# Designing a nanobody against a DUF2829 protein

The target is a DUF2829 domain-containing protein from Bacteroidales.

Target sequence: MTKSEALKAMQEGQKVTHRFFTSHEWMTIENGKILFEDGGTCTISDFFHFRSDSIWENGWELYTNTNNHGNK

Starting nanobody, numbered sequentially rather than by an antibody scheme: QVQLQESGGGLVQPGGSLRLSCAASGFTFSDYRMRWYRQAPGEEREFVAFISTRGDRINYADSVKGRFTISRDNGKNTLYLQMNSLKPEDTAVYFCVARDSVGRNSWGQGTQVTVSS

Predicted structure:
């Protein structure tokens, strides 16, 4: 998935992961903010301010309990 | 600058116990969510346990529930992992991980745990 597709999925309440996330890590959007699997939150702009490399434009995927892409 | 130093690893028999410590410096420890990960030879890093900044939210991987206990002492800037009823499949390098407010991870050097008869 692209960054745009991941943002849309999260706005719809779905959880996403990224190829550079570790196992168990996911995020979503709740009340207009990023919500992480550990209960932490940040703004969408802050999340991507620190992740501006092109590697973050792609490599997103829907998270499931059987999907551990961050392990790689 | 985040610095994490694990200790307490070693060789132990199946059914034994170990307590891992992670000394933290260079950041405000009480503001960071903390985790343990492990990596066995030839395998990918695996989530073990999570603890919130105040210790009021805790999660474990299914494979360690009931055997491992994560804790933190914010006064001593130290994260702990009590490992009981150890099995050979628990053999791995164990990593202390600090997670900042935007979800970036900082990793320790790791401590080796070996469980063998």
């Amino acid at each position: 998935m692209t960054k745009s597709e991941a943002l849309k999925a999260m706005q719809e309440g779905q959880k996403v992961t990224h190829r550079f996330f570790t196992s168990h890590e996911w995020m979503t959007i709740e009340n207009g903010k990023i919500l992480f699997e550990d209960g932490g939150t940040c703004t969408i702009s802050d999340f991507f301010h620190f992740r501006s490399d092109s590697i973050w434009e792609n490599g997103w995927e829907l998270y499931t309990n059987t999907n551990n892409h961050g392990n790689k | 600058q985040v610095q994490l130093q694990e200790s307490g690893g070693g060789l132990v028999q199946p059914g034994g116990s170990l307590r891992l410590s992670c000394a933290a410096s260079g950041f405000t420890f009480s503001d960071y969510r903390m985790r343990w990960y492990r990596q066995a030879p030839g395998e990918e890093r695996e989530f073990v346990a999570f603890i919130s900044t105040r210790g009021d939210r805790i999660n474990y991987a299914d494979s360690v529930k009931g055997r491992f206990t994560i804790s933190r002492d914010n006064g001593k800037n130290t994260l702990y992992l009590q490992m009981n009823s150890l099995k050979p499949e628990d053999t791995a390098v164990y990593f202390c991980v600090a997670r900042d407010s935007v979800g970036r991870n900082s990793w320790g050097q790791g401590t080796q745990v070996t469980v063998s008869s």

Every structure and binding outcome here comes from a computer model, and none is measured.

## CDR1 and CDR2 at the acidic patch

The first candidate makes two swaps in CDR2, F50W and R57L. The binder's Phe50 rests against the target's Asp38, and its Arg57 hydrogen-bonds to the backbone of that same residue. Does the pair improve recognition of the target?

Prediction: Yes, recognition improves. Trp50 lies against the target's Glu37 as well as Asp38, while Leu57 only grazes Asp38. The binder's framework Phe47 also settles against the target's Ser23. The hydrogen bond from Arg57 seems dispensable, though this candidate alone cannot show which swap helps. It becomes the parent, the design on which further swaps are made.

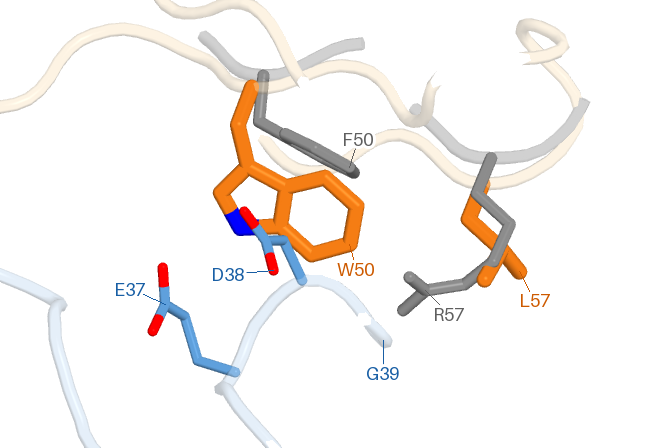
F50W and R57L near the target's Glu37, Asp38 and Gly39, with old side chains in gray, new ones in orange and target residues in blue. Here and below, any dashes link polar atoms that lie close in one sampled model; only those that persist from model to model count as bonds in the text.

Next come R33L and R35V in CDR1. The binder's Arg33 touches the target's Asp38 and Gly40 and forms a salt bridge with Asp38, while Arg35 pairs with the target's Glu25 and Glu37. Which binds more tightly, this candidate or the parent?

Prediction: The parent, by a wide margin. The model cannot place the candidate reliably. Hydrophobic side chains cannot form salt bridges, so the target's carboxylates are probably left without partners.

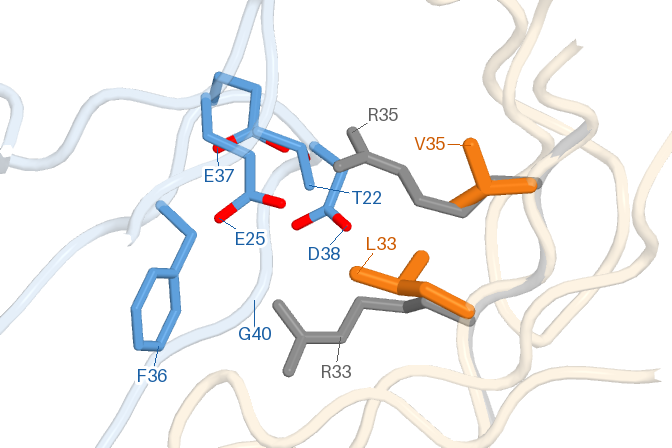
R33L and R35V laid onto the parent's pose, near the target's Glu25, Glu37, Asp38 and Gly40.

## CDR3 and the neighbouring loops

In CDR3, the binder's Asn105 hydrogen-bonds to the target's Glu25. What happens to binding when the binder carries N105Y?

Prediction: Binding probably deteriorates sharply, and no dependable complex emerges. Tyrosine can donate a hydrogen bond too, but its hydroxyl sits at the far end of a rigid ring, which may be too bulky for a spot that suits a short amide.

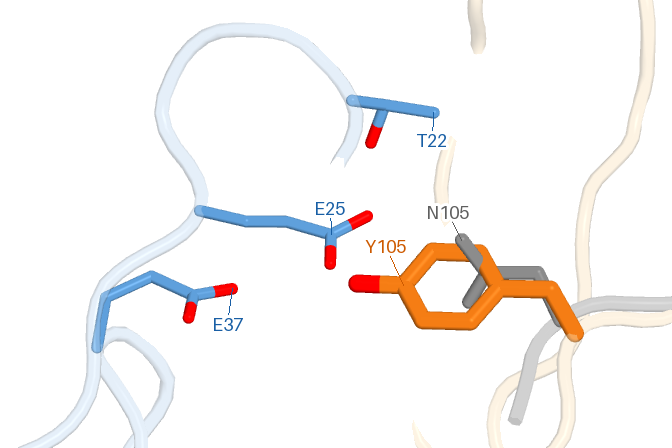
N105Y laid onto the parent's pose, near the target's Thr22, Glu25 and Glu37.

Another candidate combines R35H with S101N. The binder's Arg35 bridges the target's Glu25 and Glu37, while Ser101 in CDR3 only brushes the target's Phe36, Thr41 and Cys42. Could these swaps give a tighter hold?

Prediction: No, a far looser hold, with the binder's position left uncertain. Histidine is shorter than arginine and mostly uncharged at neutral pH, so it would pair poorly with the glutamates. Asn101 may contribute to the loss as well.

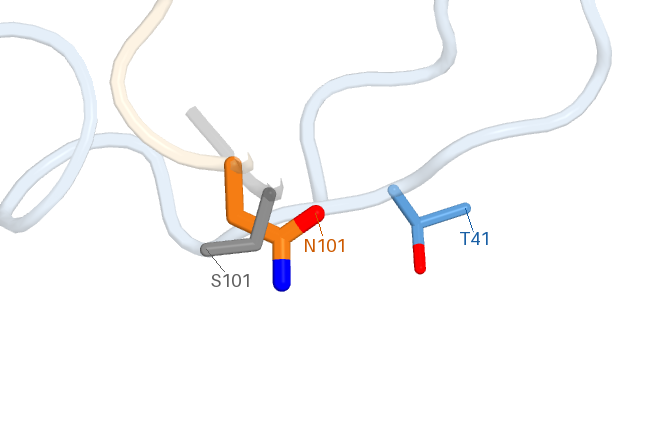
S101N laid onto the parent's pose, beside the target's Thr41.

W50F restores the binder's original phenylalanine where Trp50 lies against the target's Glu37 and Asp38, and leaves Leu57 in place. For binding, is this an upgrade or a downgrade?

Prediction: Neither; a sideways move. Phe50 covers the same target residues, and Leu57 now rests more fully against Asp38. Either ring seems adequate, which suggests that the first candidate's predicted gain owes more to R57L. The parent keeps Trp50.

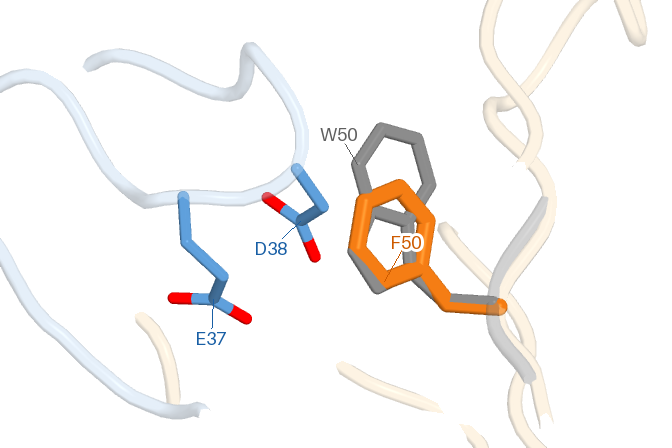
W50F beside the target's Glu37 and Asp38.

Now consider R35E with S101R. These replace the binder's arginine that pairs with the target's Glu25 and Glu37, and its serine that skims Phe36, Thr41 and Cys42. With both swaps, would the binder hold on more firmly?

Prediction: No, much less firmly. The model finds no convincing arrangement. Glu35 would face glutamates of its own charge and probably repel them. Adding an arginine at 101 does not make up for that, and its bulk could be a further problem.

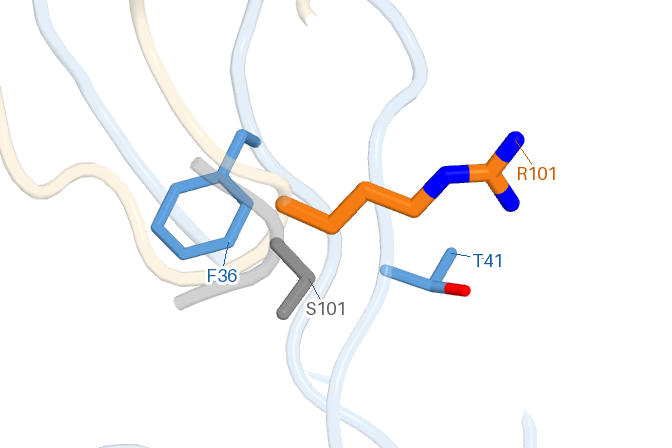
S101R laid onto the parent's pose, near the target's Phe36 and Thr41.

The binder's Val102, in CDR3, nestles against the target's Cys42, Asp46 and Phe50, and its backbone hydrogen-bonds to the target's Arg51. Does V102R improve recognition?

Prediction: No, recognition worsens greatly, and the docking becomes unreliable. The nearby Asp46 might look like a partner for arginine, but the site is largely nonpolar and also borders the positive Arg51. A compact hydrophobic side chain probably fits it better.

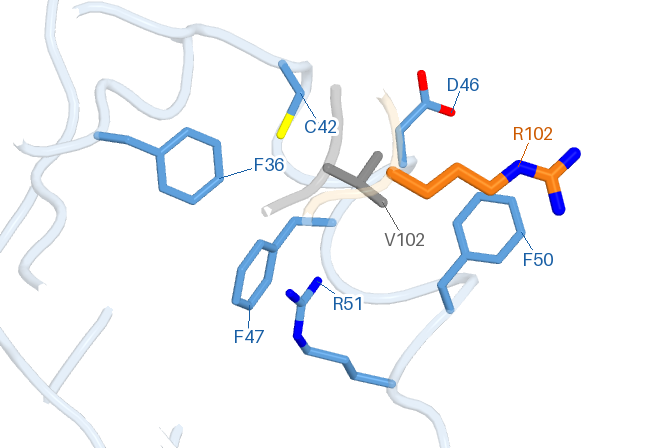
V102R laid onto the parent's pose, among the target's Phe36, Cys42, Asp46, Phe47, Phe50 and Arg51.

The next candidate pairs W50F with R104Q. The binder's Trp50 covers the target's Glu37 and Asp38, and its Arg104 in CDR3 leans on the target's Phe50. Which binds more tightly, candidate or parent?

Prediction: The parent does. The binder's Phe50 keeps the tryptophan's contacts and Leu57 again meets Asp38, but Gln104 makes only glancing contact with the target's Phe50 and Arg51. Since W50F alone is predicted to be neutral, R104Q is the likely cause. Arginine's long chain and flat, charged tip may lie better against an aromatic ring.

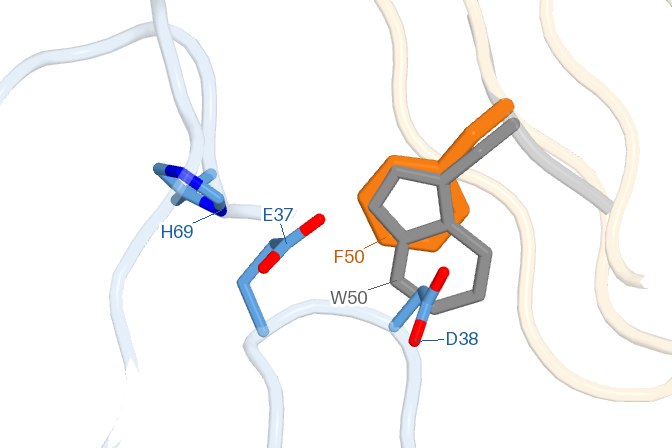
W50F, with the target's Glu37, Asp38 and His69 drawn.

R104P alters that same binder arginine, the one resting on the target's Phe50. What happens to binding?

Prediction: Binding probably falls steeply, and the model settles on no trustworthy complex. Like glutamine, proline lacks arginine's reach across the ring. It also restricts the backbone, which may distort CDR3.

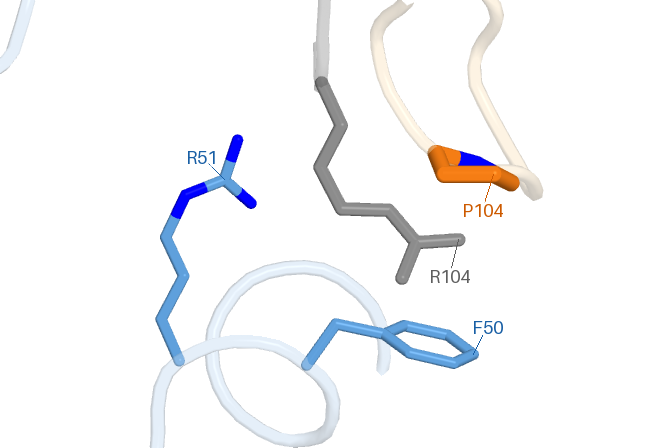
R104P laid onto the parent's pose, near the target's Phe50 and Arg51.

## Around the target's Phe36 and Asp38

R33K and L57V each keep the chemical class of the residue they replace. The binder's Arg33 forms a salt bridge with the target's Asp38 and touches Gly40, while Leu57 just reaches Asp38. Could the pair tighten the hold?

Prediction: No, the hold is far looser. The binder shifts, and neither new residue keeps a stable contact with the target. Arg35 picks up a salt bridge to Asp38, but the framework's Tyr37 and Phe47 lose their hydrogen bonds to the target's Ser23. Position 33 may need arginine's shape as well as its charge, although Val57 could share the blame.

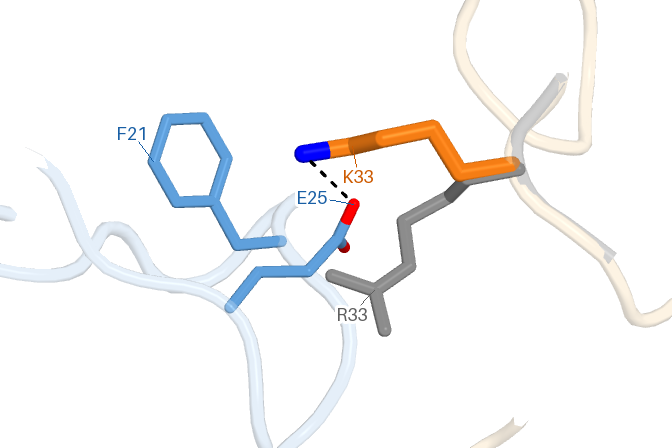
R33K with the parent laid onto the new pose, and the target's Phe21 and Glu25 drawn.

S101G removes the binder's small side chain that brushes the target's Phe36, Thr41 and Cys42. Is it an upgrade or a downgrade for binding?

Prediction: Neither; the candidate is level with the parent. Gly101 keeps the same faint contacts, while the binder's Phe47 no longer rests against the target's Ser23. The serine hydroxyl apparently adds little. Ser101 stays in the parent.

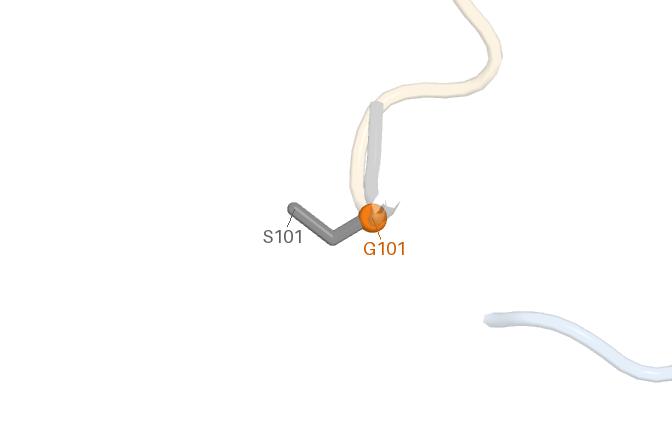
S101G, with no target residue close enough to be drawn.

R33Y and W50H change the binder's Arg33, which meets the target's Asp38 and Gly40, and its Trp50, which lies over Glu37 and Asp38. Would a binder with both hold on more firmly?

Prediction: No, far less firmly, and its placement is doubtful. Tyrosine cannot replace the salt bridge to Asp38, and histidine offers a smaller, more polar ring than tryptophan or phenylalanine. Either change could matter.

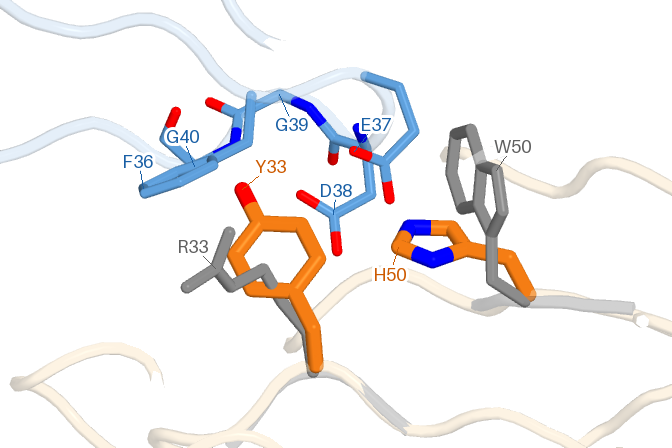
R33Y and W50H laid onto the parent's pose, along the target's stretch from Phe36 to Gly40.

R35H returns, this time with V102E. The binder's Arg35 pairs with the target's Glu25 and Glu37, and Val102 sits against Cys42, Asp46 and Phe50. Does this combination improve recognition?

Prediction: No, recognition is much worse, with no credible complex. His35 probably gives up the salt bridges, while Glu102 would bring a negative charge into a largely nonpolar site beside Asp46. Their effects cannot be separated here.

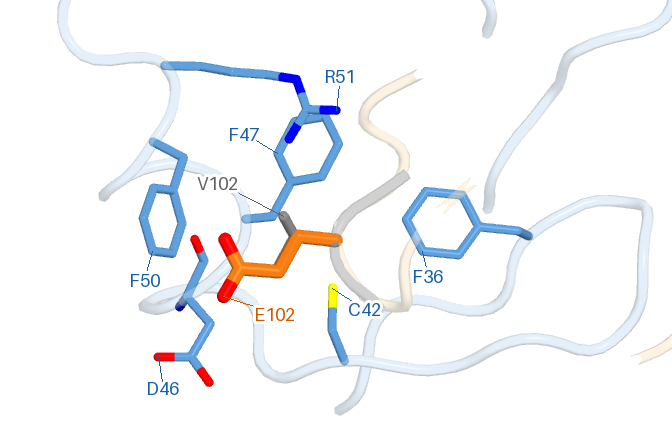
V102E laid onto the parent's pose, among the target's Phe36, Cys42, Asp46, Phe47, Phe50 and Arg51.

The binder's Gly103, in CDR3, hydrogen-bonds through its backbone to the target's Arg51. Compare G103V with the parent: which binds more tightly?

Prediction: The parent, by far. The model has little certainty about where the candidate sits. Glycine allows close approach and backbone angles that branched valine resists, so the swap may crowd the target or bend the loop away from Arg51.

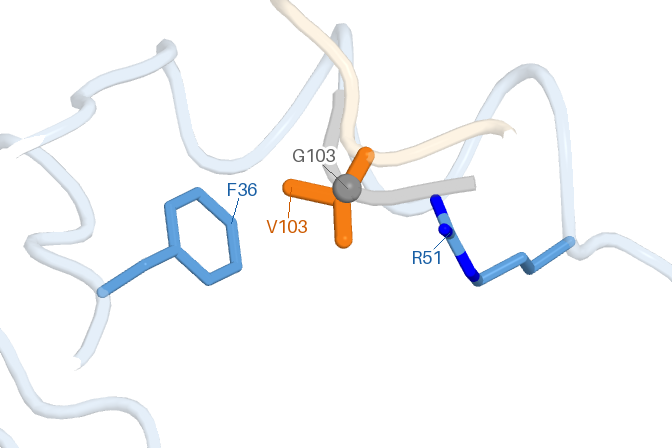
G103V near the target's Phe36 and Arg51.

## The binder's side of the salt bridges

R33S changes only the binder's Arg33, which touches the target's Gly40 and forms a salt bridge with Asp38. What happens to binding?

Prediction: Binding probably weakens a great deal. Ser33 still hydrogen-bonds to Asp38, and Arg35 gains a salt bridge to it, but the Gly40 contact goes, as does the packing of the binder's Phe47 against the target's Ser23. This single swap suggests that a short, neutral donor cannot stand in for arginine here.

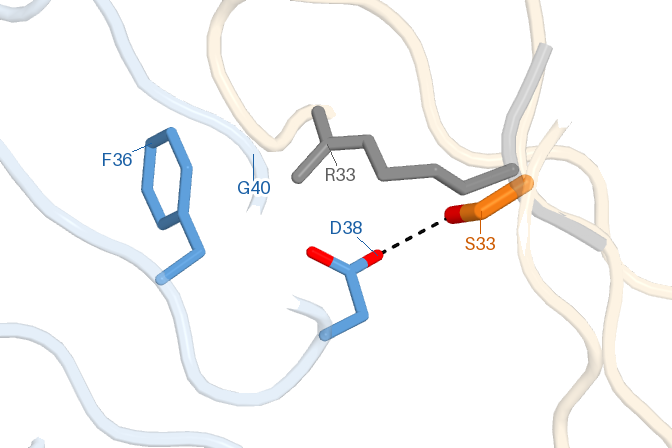
R33S near the target's Phe36, Asp38 and Gly40.

R35K puts lysine where the binder's arginine bridges the target's Glu25 and Glu37. Could it give a tighter hold?

Prediction: Yes, a tighter hold. Lys35 keeps the salt bridges to both glutamates, although the binder's Phe47 loses its backbone hydrogen bond and packing with the target's Ser23. The contacts alone do not explain the gain. Unlike valine, histidine and glutamate, lysine preserves a full positive charge, and its slimmer tip may fit more easily. This candidate becomes the parent.

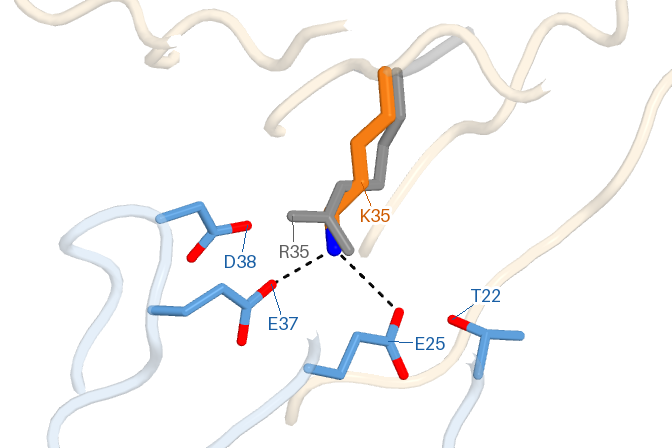
R35K near the target's Thr22, Glu25, Glu37 and Asp38.

On the Lys35 parent, R99N and V102H both change CDR3. The binder's Arg99 forms salt bridges with the target's Glu25, Glu37 and Asp38. Val102 fits against the target's Cys42, Asp46, Phe47 and Phe50, with a backbone hydrogen bond to Arg51. Is the pair an upgrade or a downgrade?

Prediction: A large downgrade, leaving no dependable model of the complex. Asparagine lacks the charge and reach to span the acidic patch, and histidine is larger and more polar than valine. Both are plausible causes.

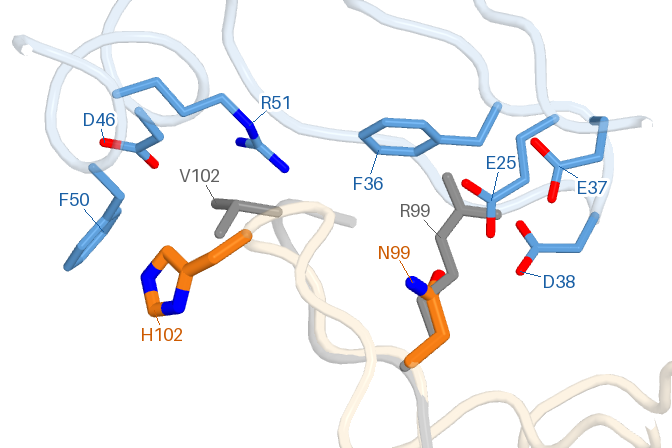
R99N and V102H laid onto the parent's pose, near the target's Glu25, Glu37, Asp38, Asp46, Phe50 and Arg51.

## The whole interface

The best design carries R35K, F50W and R57L. It is predicted to bind far better than the starting nanobody, with moderate confidence in the modelled interface.

Final sequence: QVQLQESGGGLVQPGGSLRLSCAASGFTFSDYRMKWYRQAPGEEREFVAWISTRGDLINYADSVKGRFTISRDNGKNTLYLQMNSLKPEDTAVYFCVARDSVGRNSWGQGTQVTVSS

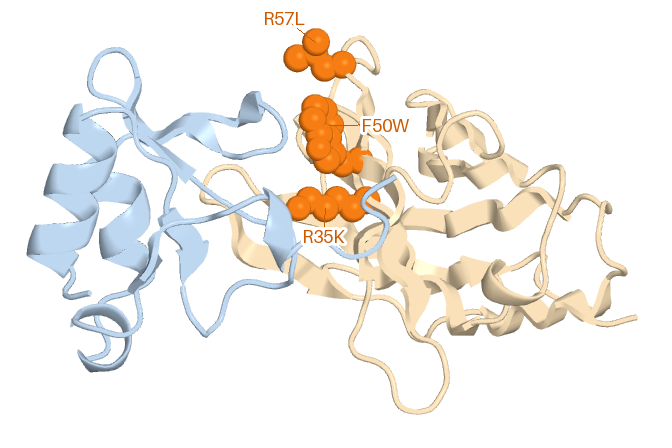
The final complex, with the target in pale blue, the binder in pale orange and the side chains that differ from the start as orange spheres.

The predictions favor a binder that meets the target's Glu25, Glu37 and Asp38 with long, positive side chains: arginine at 33, lysine ahead of arginine at 35, and arginine at 99, though that position is only changed alongside another. Asn105 adds a short polar partner for Glu25. In CDR2, tryptophan or phenylalanine serves at 50, and leucine appears preferable to arginine at 57.

Around the target's Cys42, Phe47, Phe50 and Arg51, they favor a compact CDR3, with serine or glycine at 101, hydrophobic valine at 102, glycine at 103 and arginine at 104 against the target's Phe50. The binder's framework residues Tyr37, Arg45, Phe47 and Trp107 meet the target's loop from Thr22 to His24, but no swap tests them.

The changes to avoid, according to the predictions, are removing or reversing positive charge opposite the acidic patch, placing a charged side chain at 102, adding bulk at 103 or 105, and shortening Arg104.